# Side-chain swaps in a minibinder against a recombinase catalytic domain

The site posed a problem of mixed chemistry: exposed leucine, valine, isoleucine and methionine side chains lay close to charged and polar groups. A binder had to cover greasy helical surface without burying polar atoms unpartnered. The target was a resolvase/invertase-type recombinase catalytic domain-containing protein from Porticoccus sp.

Target sequence: MNKLRVYISHSIRGIKGSEATHDEMSANNAKAIEFCQELKVGCPDVDFYCPAEHDEFVSLAYENEILTDVQILEIDCRIINDRHLMLAWEPDKHTSNGMMVELVHAAIAGVEIAVVKTVDQAVKVINAVQLRRLR

Starting 79-residue minibinder: MKFYDVVLEKNGKTYSTKEILKMGLSDIPDLKSTQDFITEVADLAAGRVSEKEKEEFVEIMEKNGFTVKFKPIDTKDLR

Here is the predicted structure of the unmutated complex.
């Protein structure tokens, strides 16, 4: 039995978009990591991919002009291809431009989508998906 | 690569691409297949349709009382 594979779509810049500071982006990534960590505790049989957990590699590639925003997003979309479920995490009801592209890609690829604000909502979605897979 | 927020409006209520992709069948009236509709909106948002197909989608939506807008997504803030 393959583990359920989940992609966590989240914003780095948040509601401020292009006006987000480095400190605000770092804080948003820390919140996304905490969100993912809580999900790993609540759903230990699930394979989560959280972009914020890979931010050091991605940020170095971007800041040194090795990869563009578009190339980074294309890599994320290829990761989404191998997932069963995308959780779009929107604690502030904001969908960033990058999240929008990821949602569109998931829909085209046939990956199930759920928009969640809280860990409890995400756990309920994951549990429902897990139950459907057992049947 | 060009991406759009496909926005539908009817009776003062708007539906962004995100909301459409999240929605079940119950909130989009007069559509025969919600999955086909969701896929079509996703293709439109990804710029994967011809101008003729885009015009046909707009015509169908307008017949159902919707206004359709295509808002370009700024690629500078994708992260």
């Amino acid at each position: 039995m393959n583990k359920l594979r989940v992609y966590i779509s989240h914003s780095i810049r948040g509601i401020k978009g292009s006006e987000a500071t480095h400190d605000e982006m770092s804080a948003n990534n820390a919140k996304a990591i905490e969100f993912c960590q809580e999900l790993k505790v609540g759903c230990p049989d699930v394979d989560f991919y959280c972009p914020a957990e890979h931010d050091e590699f991605v940020s170095l590639a971007y800041e040194n002009e090795i990869l563009t925003d578009v190339q980074i997003l294309e890599i994320d979309c290829r990761i989404i291809n191998d997932r069963h479920l995308m959780l779009a995490w929107e604690p502030d009801k904001h969908t960033s431009n990058g999240m929008m592209v990821e949602l569109v890609h998931a829909a085209i690829a046939g990956v199930e989508i759920a928009v969640v604000k809280t860990v409890d909502q995400a756990v309920k979605v994951i549990n429902a998906v897990q139950l459907r897979r057992l049947r | 690569m060009k991406f759009y927020d496909v926005v539908l409006e009817k009776n003062g209520k708007t539906y962004s691409t995100k909301e459409i992709l999240k929605m079940g069948l119950s909130d989009i009236p007069d559509l025969k297949s919600t999955q086909d509709f969701i896929t079509e909106v996703a293709d439109l948002a990804a710029g994967r349709v011809s101008e003729k197909e885009k015009e046909e989608f707009v015509e169908i939506m307008e017949k159902n009382g919707f206004t359709v807008k295509f808002k370009p997504i700024d690629t500078k803030d994708l992260r």

All structures and outcomes here were computed, and none came from an experiment. Each design was built on and compared with the parent sequence, meaning the best one so far. Swaps always refer to the binder.

## 1. A45I and L78M

Ala45, in the binder's second helix, touched target Val104. Leu78, in its C-terminal tail, lay against target Asp69, Val70, Leu73, Asn97 and Gly98.

The pair was predicted to be damaging. No reliable binding arrangement emerged, so new contacts could not be read. Bulkier isoleucine may have crowded Val104, though methionine could also have been responsible.

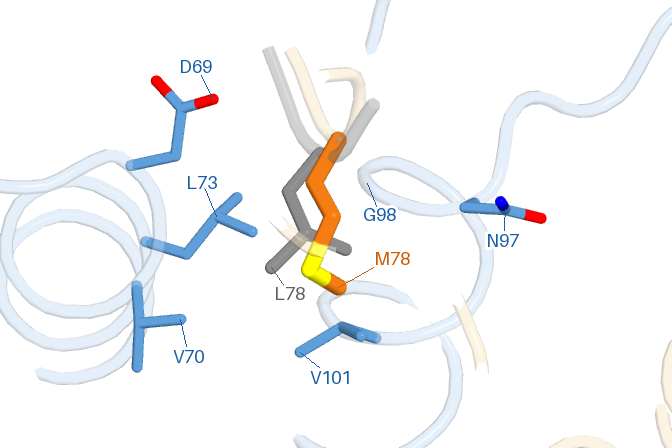
L78M near target Val70, Leu73, Asn97 and Gly98, with the old side chain gray, the new one orange and target residues blue. Here and below, any dashes link polar atoms that lie close in one sampled model; a bond that most other predictions lack is treated as absent in the text.

## 2. D77N and R79K

In the tail, Asp77 rested on target Arg13 and Ser18, and Arg79 on target Ile12.

Both swaps together were predicted to be tolerated, with no gain, and the parent sequence stayed. Asn77 hydrogen-bonded to target Arg13, while Lys79 formed salt bridges with target Asp76 and Glu102. Binder Lys18 lost contact with target Met100, perhaps offsetting those additions.

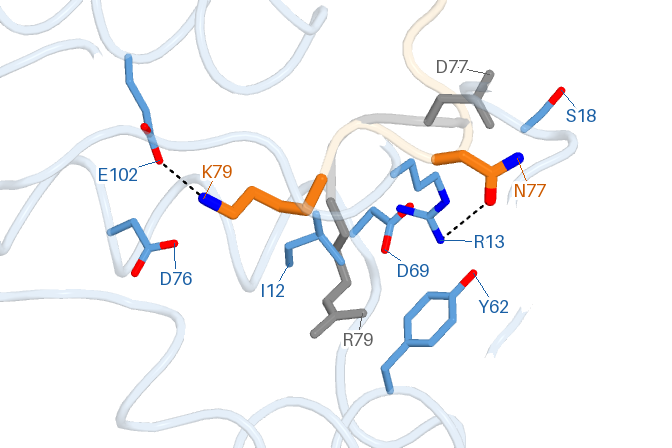
D77N and R79K with target Ile12, Arg13, Asp69, Asp76 and Glu102.

## 3. F37I

Phe37, in the second helix, had no consistent contact with the target.

The modelled interface was essentially unchanged, and the swap was not kept. Ile37 also stayed clear of the target, which probably explains the indifference.

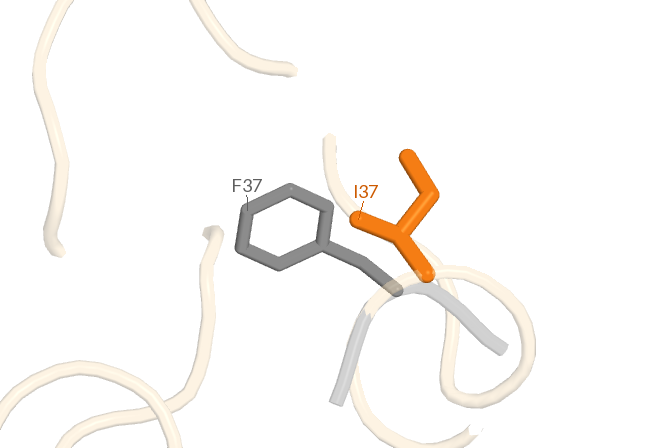
F37I, with no target residue near enough to draw.

## 4. T17I and R79E

Thr17, in the first helix, sat against target Met100, and Arg79 against target Ile12.

The modelled interface deteriorated, leaving no dependable placement of the binder. Glutamate may have been repelled by the target's nearby acidic residues, but its effect could not be separated from that of Ile17.

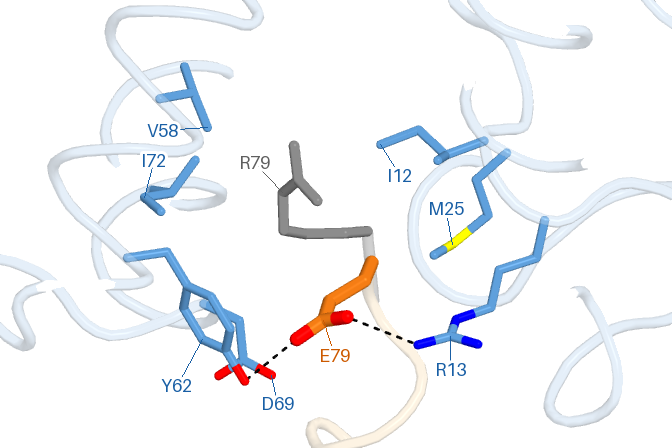
R79E near target Ile12, Arg13, Val58 and Asp69.

## 5. D43K

Asp43, in the second helix, only grazed target Ile108.

This swap was predicted to be advantageous, and the design became the parent sequence. Lys43 settled against Ile108. Lysine's long hydrocarbon stem can cover a greasy residue while its charge stays in water, a plausible advantage over short aspartate.

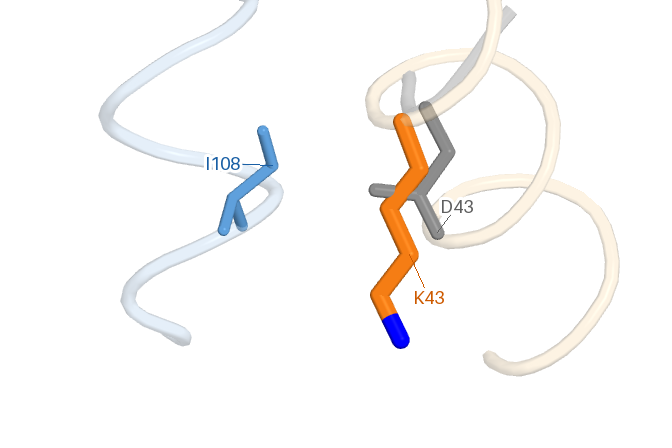
D43K beside target Ile108.

## 6. S16G

Ser16, in the loop before the first helix, made no lasting target contact.

Glycine was predicted to be tolerated but brought no benefit, so it was not adopted. It made no contact either, suggesting that the serine side chain mattered little.

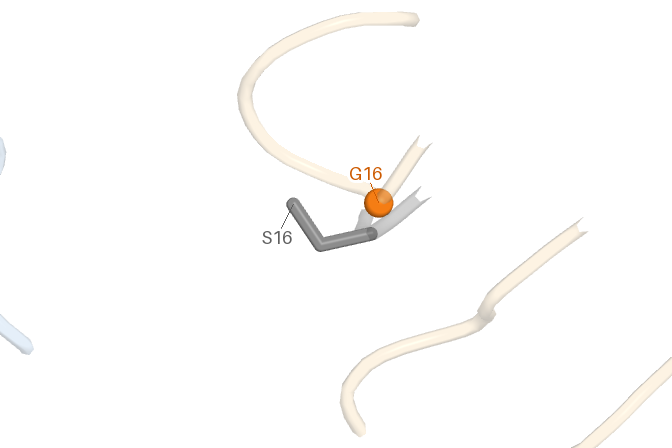
S16G, with no target residue within drawing range.

## 7. I38V and A45I

In the second helix, Ile38 brushed target Ala107 and Ala45 brushed target Val104.

The modelled interface deteriorated sharply, and the binder found no convincing position. Ile45 had now appeared in two damaging pairs, hinting at limited room beside Val104. Shortening Ile38 might also have loosened the binder's own packing.

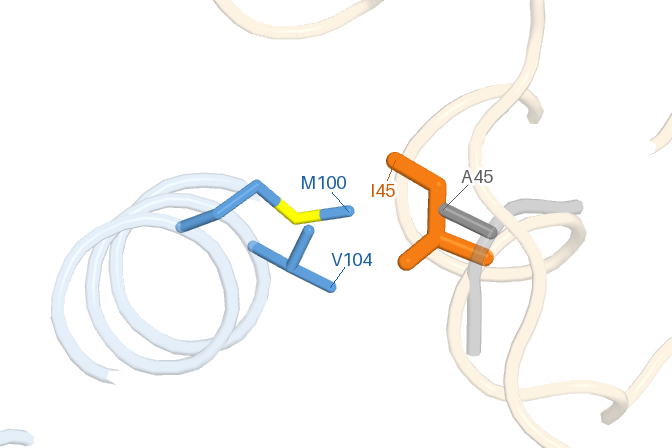
A45I near target Met100 and Val104, with the variant overlaid on the earlier design's pose.

## 8. M1Y and F3S

At the N-terminus, Met1 lightly touched target Val70, while Phe3 covered target Val101, Val104 and His105.

The combination was predicted to be severely damaging. With no trustworthy complex to inspect, one could only infer that small, polar serine left the valines uncovered. Tyr1 may have added to the harm.

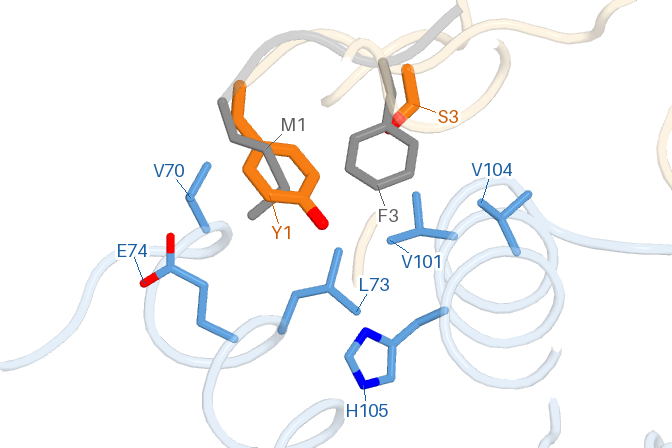
M1Y and F3S with target Val70, Val101, Val104 and His105.

## 9. K18Y and L21A

In the first helix, Lys18 lay on target Thr95 and hydrogen-bonded to its backbone. Leu21 nestled against target Leu103 and Val104.

Here the modelled interface deteriorated greatly, and no binding mode was well supported. Alanine removed hydrophobic bulk and tyrosine replaced a flexible, charged donor with a ring, so either could have been responsible.

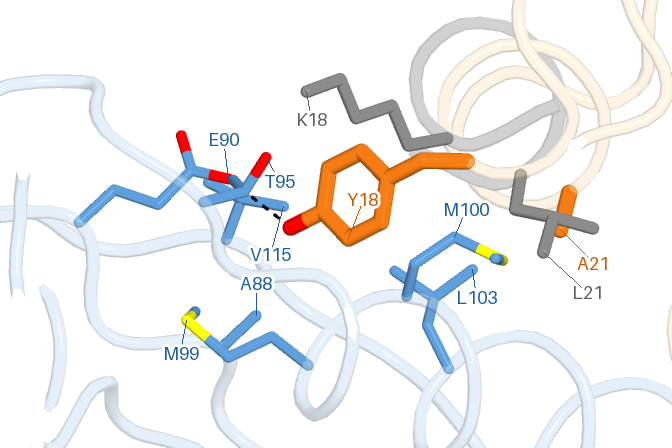
K18Y and L21A near target Thr95, Met100 and Leu103.

## 10. M1I

Met1 was in only glancing contact with target Val70.

The prediction was neutral, and the parent sequence was retained. Ile1 packed against Val70, but a closer touch at a probably mobile chain end seemed to count for little.

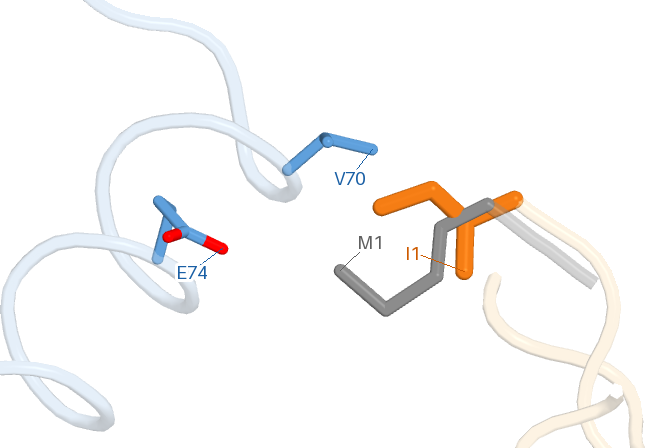
M1I beside target Val70 and Glu74.

## 11. F3I and R79N

Phe3 covered target Val101, Val104 and His105. Arg79 skimmed target Ile12, Arg13, Asp55, Val58, Asp69 and Ile72.

These swaps were predicted to be damaging. Ile3 kept only Val101, and Asn79 rested on Ile12, although binder Leu78 gained contacts with target Val70 and Gly98. Losing the broad ring, the terminal positive charge or both could explain the decline.

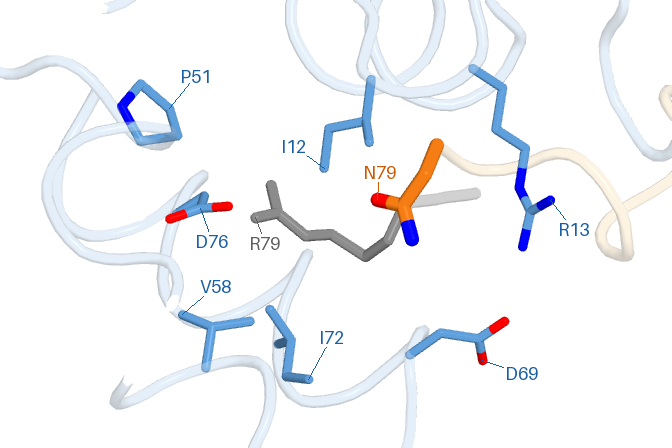
R79N near target Ile12, Arg13, Val58 and Asp69.

## 12. F3Y and Q35K

Phe3 again lay across target Val101, Val104 and His105, while Gln35, in the second helix, had no regular target contact.

The modelled interface improved greatly, making this design the parent sequence. Tyr3 packed against Val101 and His105 and hydrogen-bonded to the histidine. Lys35 remained off the target, and binder Arg48 lost its packing with target Ile108. A ring bearing a polar partner for His105 was the likelier source of the gain, though neither swap was tested alone.

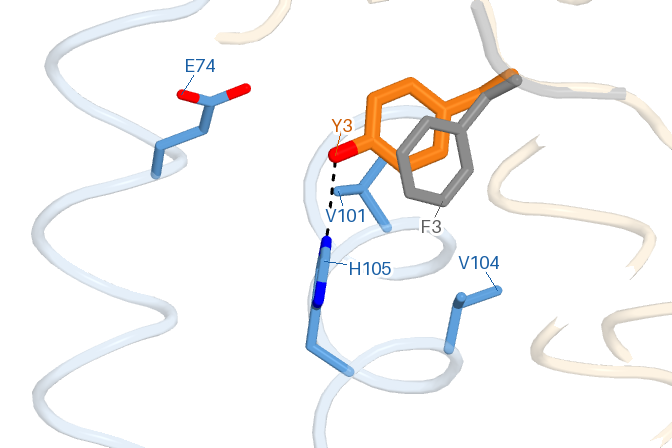
F3Y with target Val101, Val104 and His105.

## 13. A46F and D74Y

Ala46, in the second helix, just reached target Val104 and Ile108. Asp74, in the tail, had a backbone hydrogen bond with target Asn97.

The two aromatics were predicted to be highly damaging, and no credible complex formed. Phenylalanine may have overfilled a narrow gap, or tyrosine may have disturbed the tail's shape.

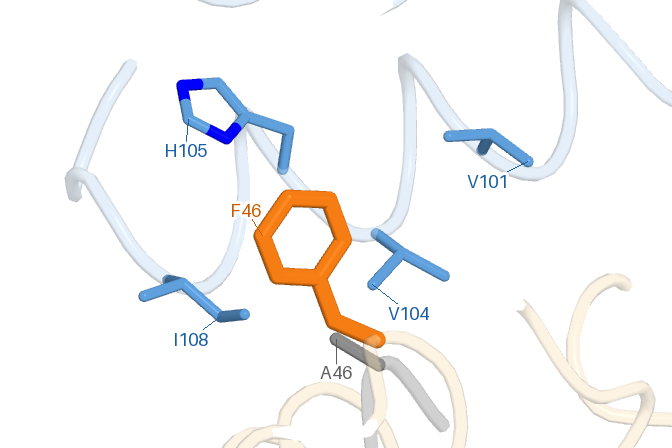
A46F facing target Val101, Val104, His105 and Ile108.

## 14. K18H and A45V

Lys18 touched target Thr95 and Met100, and Ala45 touched target Val104.

A large deterioration of the modelled interface followed. His18 kept only Thr95, while Val45 still met Val104. The tail lost the backbone hydrogen bonds linking Asp74 to target Asn97 and Asp77 to target Arg13. Branching at position 45 might have shifted the binder, consistent with the isoleucine designs, but histidine remained a suspect.

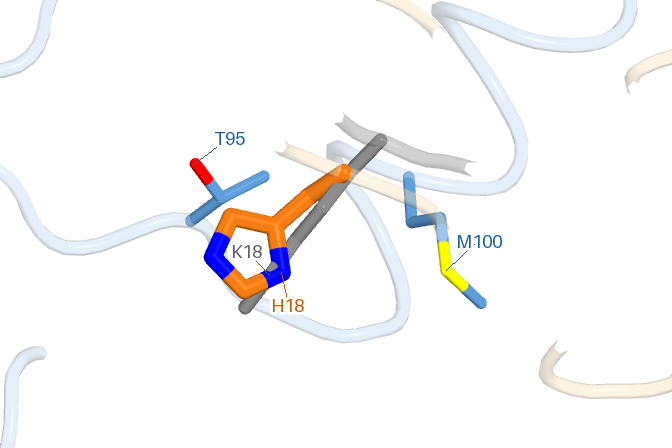
K18H beside target Thr95 and Met100.

## 15. T14V and M23Y

Neither Thr14, in the second strand, nor Met23, in the first helix, touched the target consistently.

The pair was predicted to be advantageous and was carried into the parent sequence. Tyr23 reached target Val115, while Val14 made no contact. Binder Met1 and Leu78 picked up target Leu73 and Gly98 respectively, and Arg79 lost a backbone hydrogen bond with target Arg13. The ring plausibly extended hydrophobic coverage, although valine's preference for strands could also have helped.

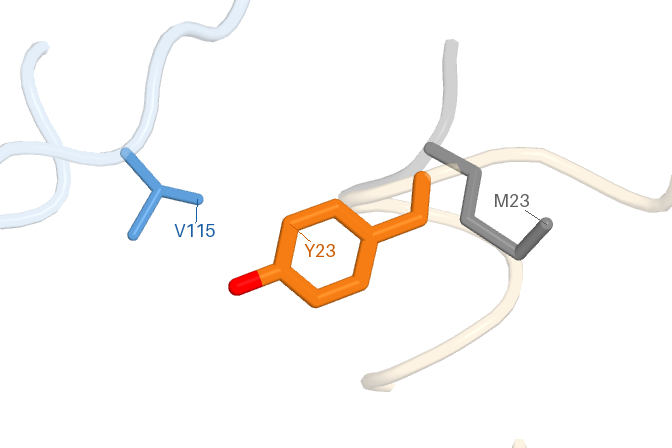
M23Y beside target Val115.

## 16. D77G

Asp77 packed against target Arg13 and formed a salt bridge with it.

The modelled interface held level, and aspartate was retained. Gly77 made backbone hydrogen bonds with target Arg13 and Asp69. Binder Arg79 gave up a salt bridge with target Asp55 but met Ile72, and binder Lys22 met target Glu90. The tail apparently traded one set of contacts for a comparable one.

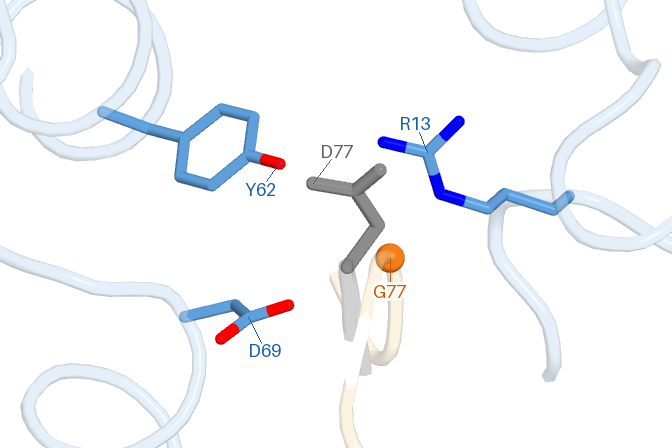
D77G near target Arg13, Tyr62 and Asp69.

## 17. T17I and R48W

Thr17 rested on target Met100. Arg48, in the loop after the second helix, made marginal contact with target His105 and Ile108.

This design was predicted to be strongly damaging. Yet Ile17 kept Met100, Trp48 packed against His105 and Ile108, and binder Lys18 and Ala45 gained contacts. The contacts did not explain the result, though T17I had also featured in design 4.

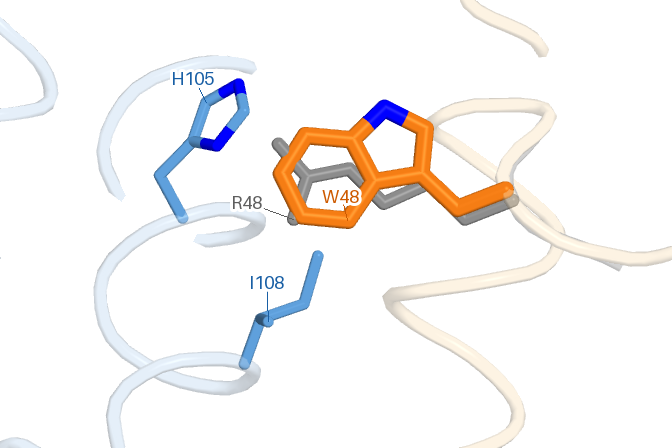
R48W with target His105 and Ile108.

## 18. E40M and R48L

Glu40, in the second helix, had no persistent target contact, and Arg48 grazed target His105 and Ile108.

The swaps were predicted to be tolerated, without displacing the parent sequence. Met40 stayed off the target and Leu48 hardly reached Ile108, so the added hydrophobic surface seemed to cover little. Binder Lys18 gained target Met100, while Met1 lost target Leu73.

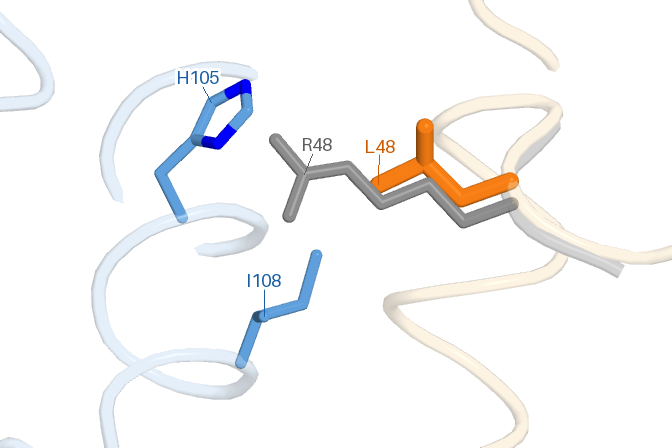
R48L near target His105 and Ile108.

## 19. L21I and L78R

Leu21 lay against target Leu103 and Val104, and Leu78 against target Asn97, Gly98 and Val101.

The modelled interface neither improved nor deteriorated appreciably, so neither swap was kept. Ile21 preserved its predecessor's contacts and added target Ala107. Arg78 retained Gly98 and Val101, perhaps through its hydrocarbon stem, but both it and binder Ile73 lost target Asn97.

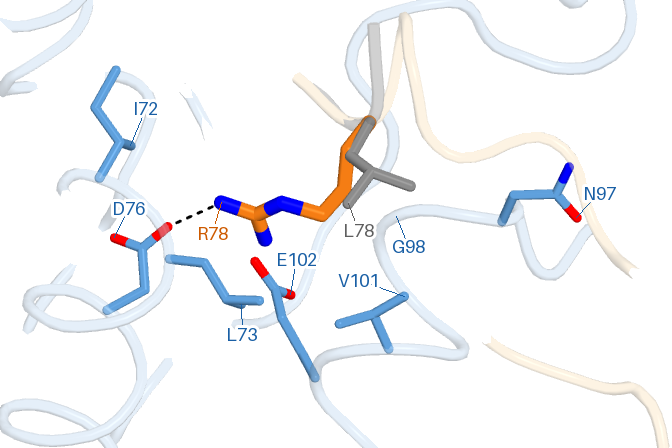
L78R near target Asn97, Gly98, Val101 and Glu102.

## What the predictions favored

Design 15 was the best overall, carrying F3Y, T14V, M23Y, Q35K and D43K. Its modelled interface was confidently predicted and far better than the starting one.

Final sequence: MKYYDVVLEKNGKVYSTKEILKYGLSDIPDLKSTKDFITEVAKLAAGRVSEKEKEEFVEIMEKNGFTVKFKPIDTKDLR

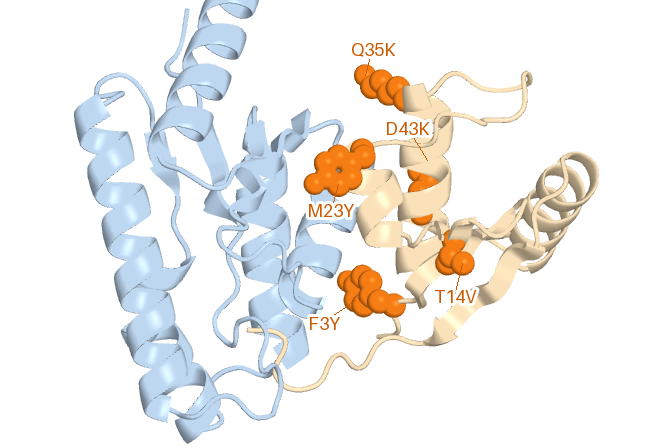
The final complex, with the target pale blue, the binder pale orange and the changed side chains as orange spheres.

The predictions favored covering the target's helical face from Met100 to Ile108. That meant leucine or isoleucine at binder position 21 against target Leu103 and Val104, and an aromatic at position 3, preferably tyrosine, to cover target Val101 and hydrogen-bond to His105. At the edges, Lys43 suited target Ile108 and Tyr23 appeared to suit target Val115. Of the retained swaps, only D43K was tested alone.

Polar contacts framed that patch. Binder Lys22 paired with target Glu90 and Thr95, and the tail engaged target Asn97, Arg13 and Asp55. Positions 77 and 78 accepted some variety, while position 79 appeared to prefer a positive charge.

The predictions argued against enlarging binder Ala45 or Ala46, losing the ring at position 3, shrinking Leu21, and placing isoleucine at 17, rings at 18 or 74, or tryptophan at 48. Each warning came from paired swaps, so individual blame remained uncertain.